The binder covered a patch on a flavin reductase-like domain-containing protein from Clostridiaceae, where a charged helix and the loop after it lay beside a few exposed hydrophobic side chains. All structures and binding effects described here are computed estimates that have yet to be tested by experiment.

Target sequence: MKTNSNYQNKVNDLVSQLHEGCFLVSNNEKEINVMTIGCALIGYMWQMPMAMVLVRDTRHTKELLESSDVFTINIPKKFEMLRELEICGKASGRKVDKFEKCNFKTASTDSGAIYITGCKTVLECNIVYKQIVTSSNLRSDILNNIYSNEDYHTLYFAEITRII

Starting binder, a 78-residue minibinder: DQDMEVTEFEFKKGNKNILILITDKEVRVLWWVPENILKVSVNIKTGEYKQRITGKVSKKIIELIKKILYAGLDYAKQ

Structure prediction before any mutation:
Amino acid sequence: MKTNSNYQNKVNDLVSQLHEGCFLVSNNEKEINVMTIGCALIGYMWQMPMAMVLVRDTRHTKELLESSDVFTINIPKKFEMLRELEICGKASGRKVDKFEKCNFKTASTDSGAIYITGCKTVLECNIVYKQIVTSSNLRSDILNNIYSNEDYHTLYFAEITRII
Amino acid sequence: DQDMEVTEFEFKKGNKNILILITDKEVRVLWWVPENILKVSVNIKTGEYKQRITGKVSKKIIELIKKILYAGLDYAKQ
């Protein structure tokens, strides 16, 4: 399968923005959620364009990704949406309607994934593999520094099916 | 990931922006202009201060934003 050379042209959009954040939007038939992510990979694996994101076990997004196989990575233009990135990094979707608070305008893909309009680039993703971080497989400095509270991430590996 | 309310104050003048976020765990202040960002926070319970800079931010701006941060902390403790 190919999203062709288009994903290669978007690698820098993702990688250069991660330090300020991107929006991970997840949805199922009942609800949508947004969270800010600062960790992701993009590349080519299993003969497809691939993204990987980390979601902590305690995040509301985890529940949606477990009930649906689609999400979008929404990459702001540089130095834009900083307020929204902070809000979506701190507030829980369980208590706060972040879409209303941030005044996001959204649209849907043909596959039913929801994305934020006005971003520089949107990656539509379909989950192909997931794995909770296994503590015995981590180098001890990462385990002690990132997971001292034992709130592990799940790795979500997803095919990039569309670039908007 | 946190089940919390977020209180927000936002101030803009020209290309300069200040955002104050208050949660039950921390007070957080962002100041930014094109290409330069200052983020500071203080934990409400422990008093732990954190700072992150992208680009260049003058000492005078850092001092001003820290004053705003600690005024926000006083507000949050009411």

The binder's strands lay across the target helix bearing Leu82, Arg83, Glu86 and Lys90, and reached His19, Glu20 and Phe79. Its N-terminal loop ran past the target's Arg59 and Ser92.

## Mutant 1: E5S+E26D

In a word, the prediction for E5S+E26D was "worse". Binder loop position 5 had no steady target contact with either residue. Glu26, on strand 3, had formed a salt bridge with the target's Lys90, which the shorter Asp26 did not, although either swap could have caused the decline.

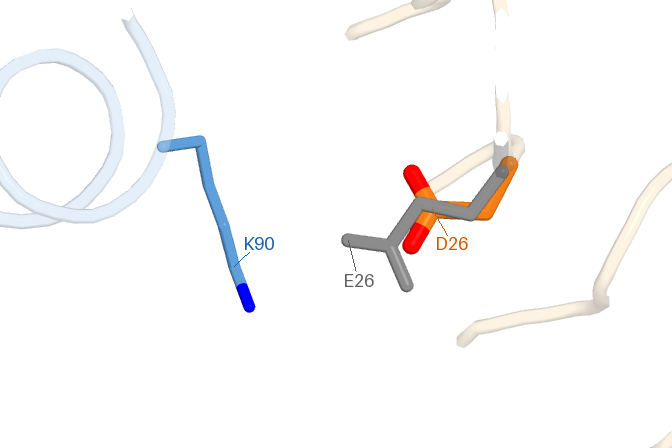
E26D near Lys90, with the old side chain in gray, the new one in orange and target residues in blue. Throughout, dashed lines are the polar contacts of just the one model drawn; the discussion ignores those that don't recur across predictions.

## Mutant 2: E8Q+L21I

When it came to E8Q+L21I, predicted binding got worse. On strand 1, Glu8 had paired with the target's Arg83 and Lys101, whereas neutral Gln8 only grazed them and Ile87. On strand 2, Ile21 kept leucine's contact with the target's Glu86 and added Lys90. Losing salt bridges without gaining firm packing in their place may explain the result.

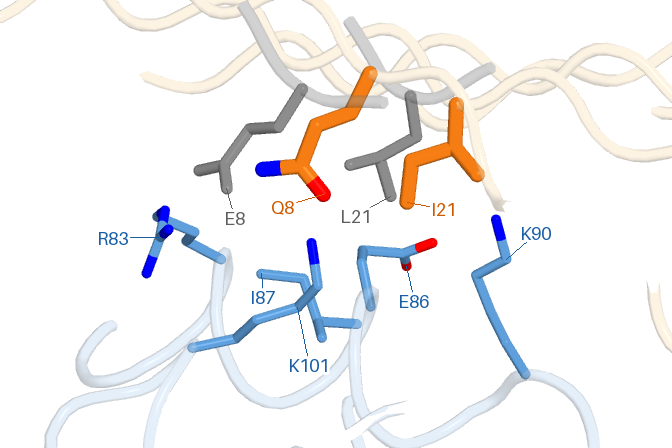
E8Q+L21I beside the target's Arg83, Glu86, Ile87, Lys90 and Lys101.

## Mutant 3: D3E+L21F

D3E+L21F was predicted to be detrimental to binding relative to the working design, still the starting sequence. The binder's Asp3 had hydrogen-bonded to the target's Ser92 and rested against Lys95, but the longer Glu3 merely brushed Gly93. Phe21 reached the target's Ile87 as well as Glu86, so the loosened loop seemed the likelier cause.

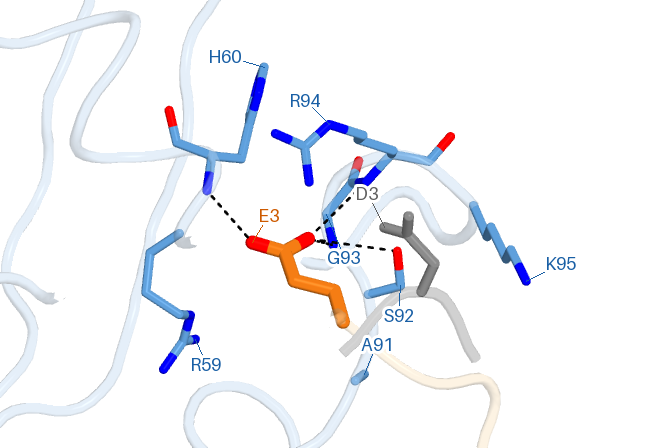
D3E beside the target's Arg59, His60 and the stretch from Ala91 to Lys95.

## Mutant 4: R28K

Under R28K, predicted affinity went up, and this mutant became the working design. On strand 3, Arg28 had formed a salt bridge with the target's Glu86 while pressing against the like-charged Lys90. Lys28 kept the bridge and packed against Glu86 instead, though it remained near Lys90. The smaller charged group may have fitted better between the two.

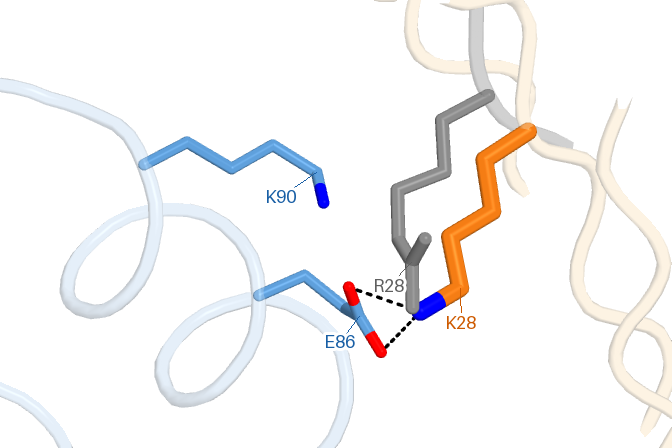
R28K with the target's Glu86 and Lys90.

## Mutant 5: L30Y+T54Y

Judged against the working design, L30Y+T54Y conferred greatly diminished predicted binding. Leu30, on strand 3, had lain against the target's Glu86, and Thr54, on strand 5, had hydrogen-bonded to Glu20. The mutant could not be placed reliably on the target, so crowding by one or both tyrosine rings was only a guess.

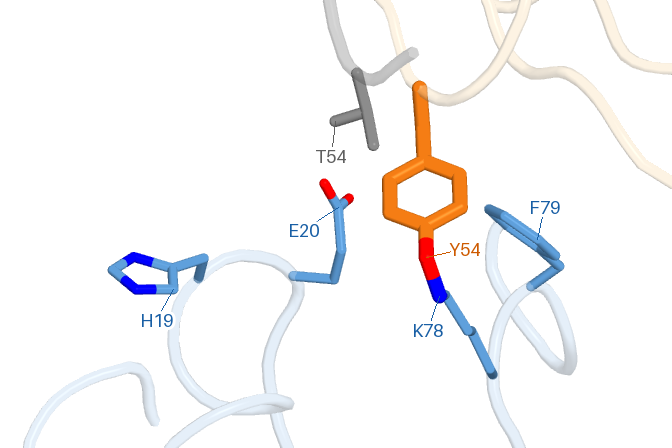
T54Y near the target's His19, Glu20, Lys78 and Phe79.

## Mutant 6: K28L+K39I

Summed up briefly, K28L+K39I was predicted to be far worse. Both binder lysines had formed salt bridges with the target's Glu86, and Lys39, on strand 4, had also bridged to Glu20. Leu28 still touched Glu86, but Ile39 hardly reached it. Hydrophobic side chains probably left these acids without the countercharge they needed.

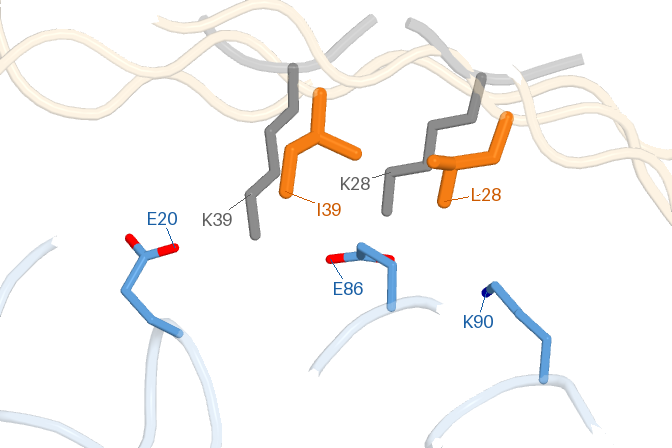
K28L+K39I with the target's Glu20, Glu86 and Lys90.

## Mutant 7: L19V

As for L19V, modelled binding got weaker. Leucine and valine at this strand 2 position both lay against the target's Arg83, so the contacts did not explain the drop. The shorter, beta-branched valine may have covered the arginine less well.

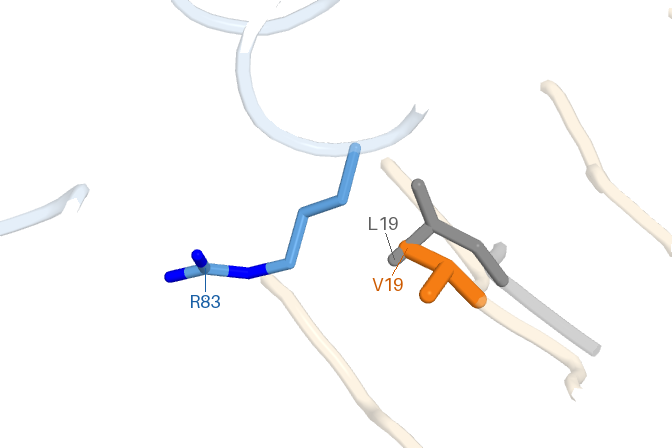
L19V beside the target's Arg83.

## Mutant 8: D1G+M4K

D1G+M4K was likely, by the prediction, to harm binding relative to the working design. In the binder's N-terminal loop, Asp1 had lightly touched the target's Arg59, and Met4 had skimmed Lys90 and Ala91. Neither replacement held a steady contact. Removing an acid and adding a base plausibly suited this positively charged region poorly.

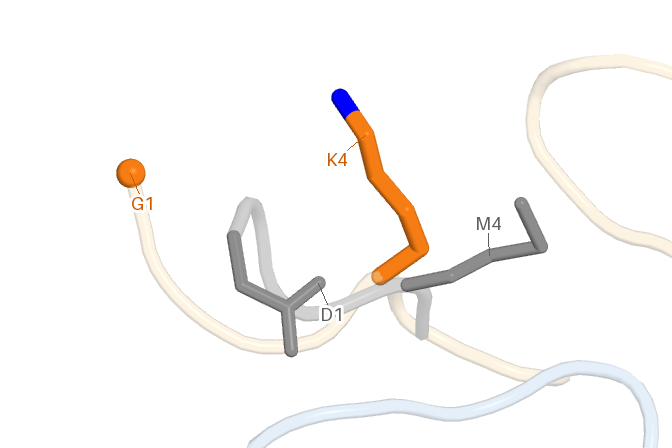
D1G+M4K, with the old binder laid onto the new pose and no target residue close enough to be drawn.

## Mutant 9: D24E

Under D24E, computed affinity held about steady, and the working design was unchanged. Neither acid at this binder loop position made lasting contact with the target, so the extra methylene presumably had little to act on.

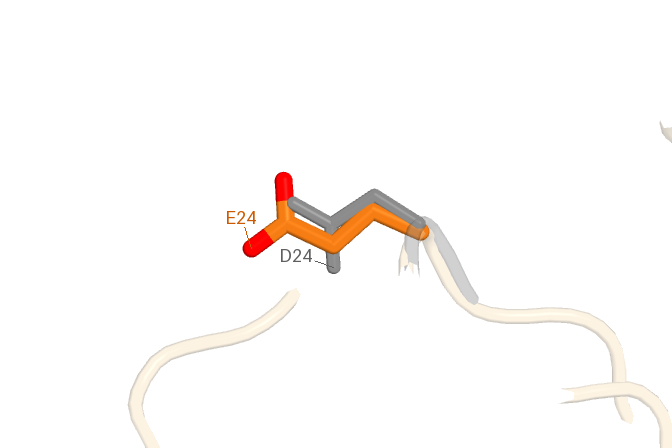
D24E, with no target residue close enough to be drawn.

## Mutant 10: L19I+E35R

Against the working design, L19I+E35R gave reduced predicted binding. Ile19 still met the target's Arg83, and loop residue 35 still met Phe79 despite its reversed charge. The binder's Asp3 even gained a salt bridge with the target's Arg94. The contacts left the loss unexplained, though isoleucine shared valine's beta branch.

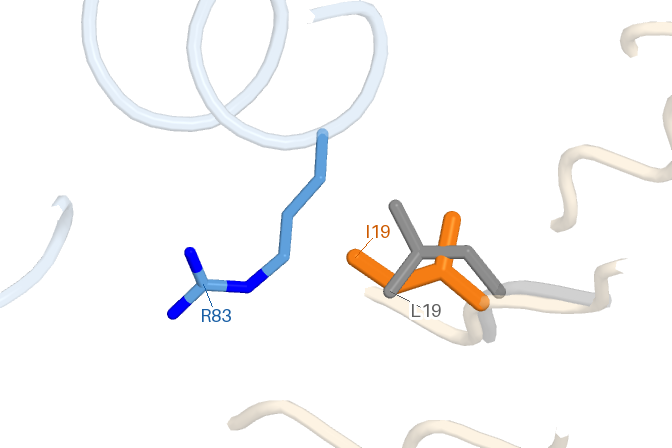
L19I beside the target's Arg83.

## Mutant 11: Q2D+E8W

The one-word prediction for Q2D+E8W was "better", and both swaps were carried forward. Trp8 gave up glutamate's salt bridge with the target's Arg83 and packed against Ile87 and Lys101, whose hydrocarbon surfaces suit a broad ring. Gln2 had grazed the target's Ser92, while Asp2 grazed Arg59 and Ala91.

The binder's loop also gained salt bridges from Asp3 to Arg94 and from Glu5 to Lys95, plus a backbone hydrogen bond from Met4 to Ser92. Ring packing and a better-seated loop could each have contributed.

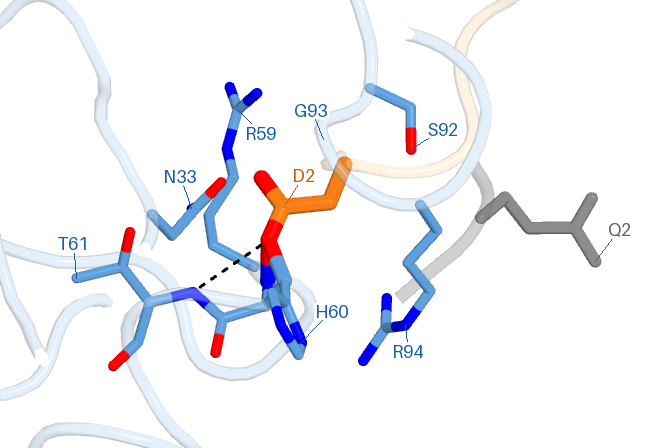
Q2D, with the old binder laid onto the new pose, near target residues including Arg59, His60, Ser92 and Arg94.

## Mutant 12: E26S+L30I

With E26S+L30I, predicted binding got better, and the pair entered the working design. Ser26 only brushed the target's Lys90, giving up glutamate's salt bridge, while Ile30 lay against Glu86 as leucine had. These contacts did not account for the gain. They did suggest that the bridge, also lost in mutant 1, was dispensable here, perhaps because the binder's Asp2 now paired with Lys90.

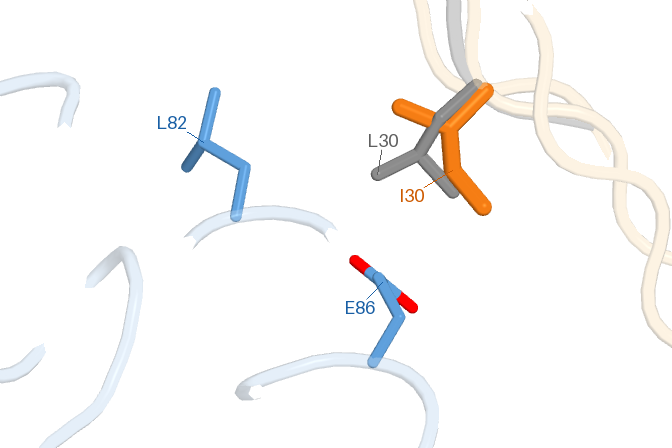
L30I beside the target's Leu82 and Glu86.

## Mutant 13: L19A+R52W

Relative to the working design, L19A+R52W was expected to be highly detrimental to binding. Ala19 lost leucine's contact with the target's Glu86. On strand 5, Arg52 had hydrogen-bonded to the backbone of the target's His19 and formed a salt bridge with Glu20, whereas Trp52 merely leaned on His19. The binder's N-terminus also lost bonds to Arg59, Gly89 and Lys90, so the damage may have had several sources.

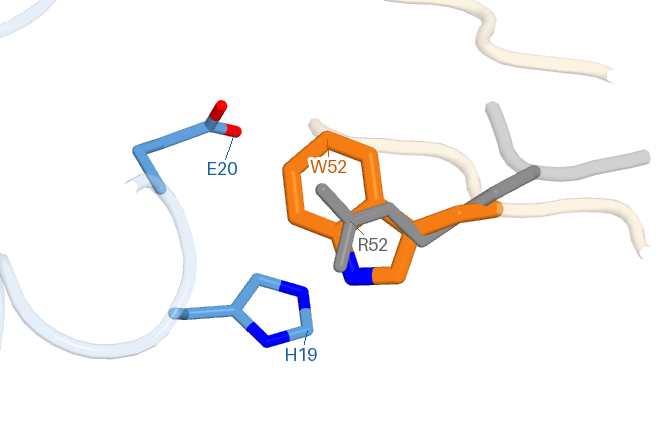
R52W with the target's His19 and Glu20.

## Mutant 14: L19K+E35D

Under L19K+E35D, predicted affinity fell sharply. The binder's Leu19 had rested on the target's Glu86 and its Glu35 on Phe79, but the mutant yielded no trustworthy pose. Lys19 might have been repelled by the target's nearby Arg83, or Asp35 might have been too short to reach Phe79.

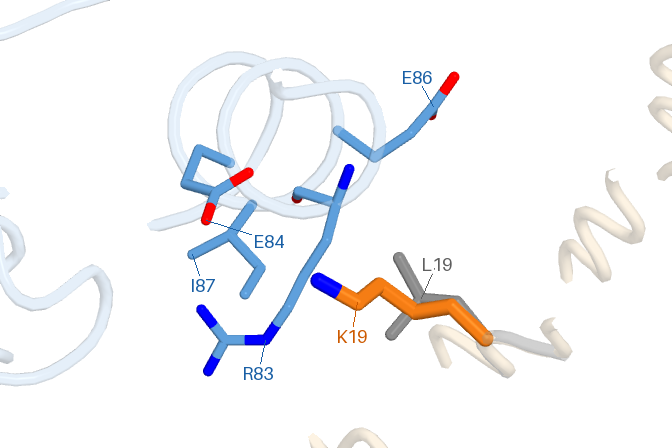
L19K, laid onto the earlier design's pose, near the target's Arg83, Glu84, Glu86 and Ile87.

## Mutant 15: E10Y

Judged against the working design, E10Y conferred much weaker predicted binding. On strand 1, Glu10 had both packed against the target's Arg83 and formed a salt bridge with it, while Tyr10 kept only the packing. The binder's Asp2 also lost its hold on Gly89 and Lys90. With Glu8 already replaced, Glu10 had been the last acid paired with Arg83, which may explain the size of the drop.

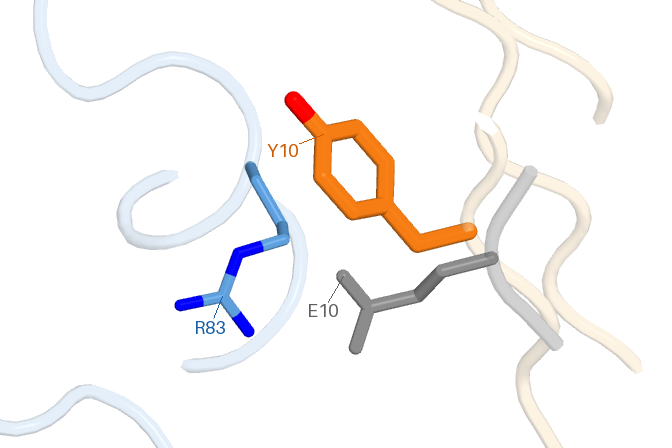
E10Y beside the target's Arg83.

## What the predictions favored

The best design was mutant 12, which combined Q2D, E8W, E26S, R28K and L30I. It had a confidently modelled interface and was predicted to bind far better than the starting binder.

Final binder: DDDMEVTWFEFKKGNKNILILITDKSVKVIWWVPENILKVSVNIKTGEYKQRITGKVSKKIIELIKKILYAGLDYAKQ

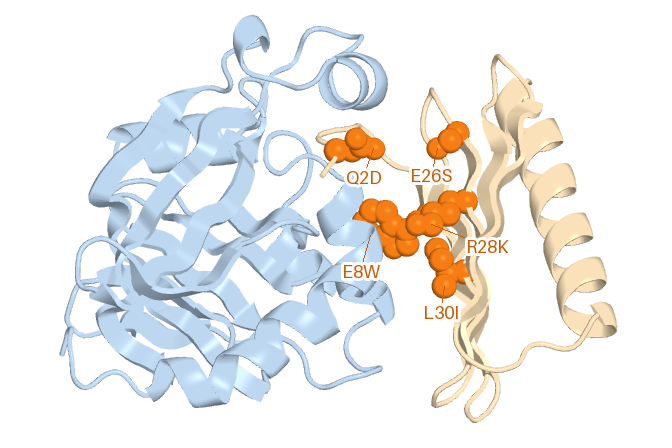
The final complex, with the target in pale blue, the binder in pale orange and the side chains that differ from the start as orange spheres.

The predictions favored a binder that matched the target's charges. Single swaps supported an acid at position 10 for Arg83, and lysine over arginine at position 28 for Glu86. Paired swaps suggested keeping Lys39 for Glu20 and Glu86, and Arg52 for Glu20 and the His19 backbone. An acidic N-terminus, Asp1 through Asp3, suited the target's Arg59, Lys90 and Arg94, with hydrogen bonds to Gly89 and Ser92 holding it in place.

Around these charges, the best design placed Trp8 on the target's Ile87 and Lys101, and Leu19, Leu21 and Ile30 against Glu86. Every mutant that replaced Leu19 fared worse, though only valine was tested alone. The binder's Trp32 and Ile37 covered the target's Leu82 and, with Glu35, Phe79, but those two hydrophobic residues were never varied.

The predictions argued against hydrophobic or aromatic replacements for the charged residues at binder positions 10, 28, 39 and 52. They also disfavored tyrosines together at 30 and 54, and a less acidic N-terminus.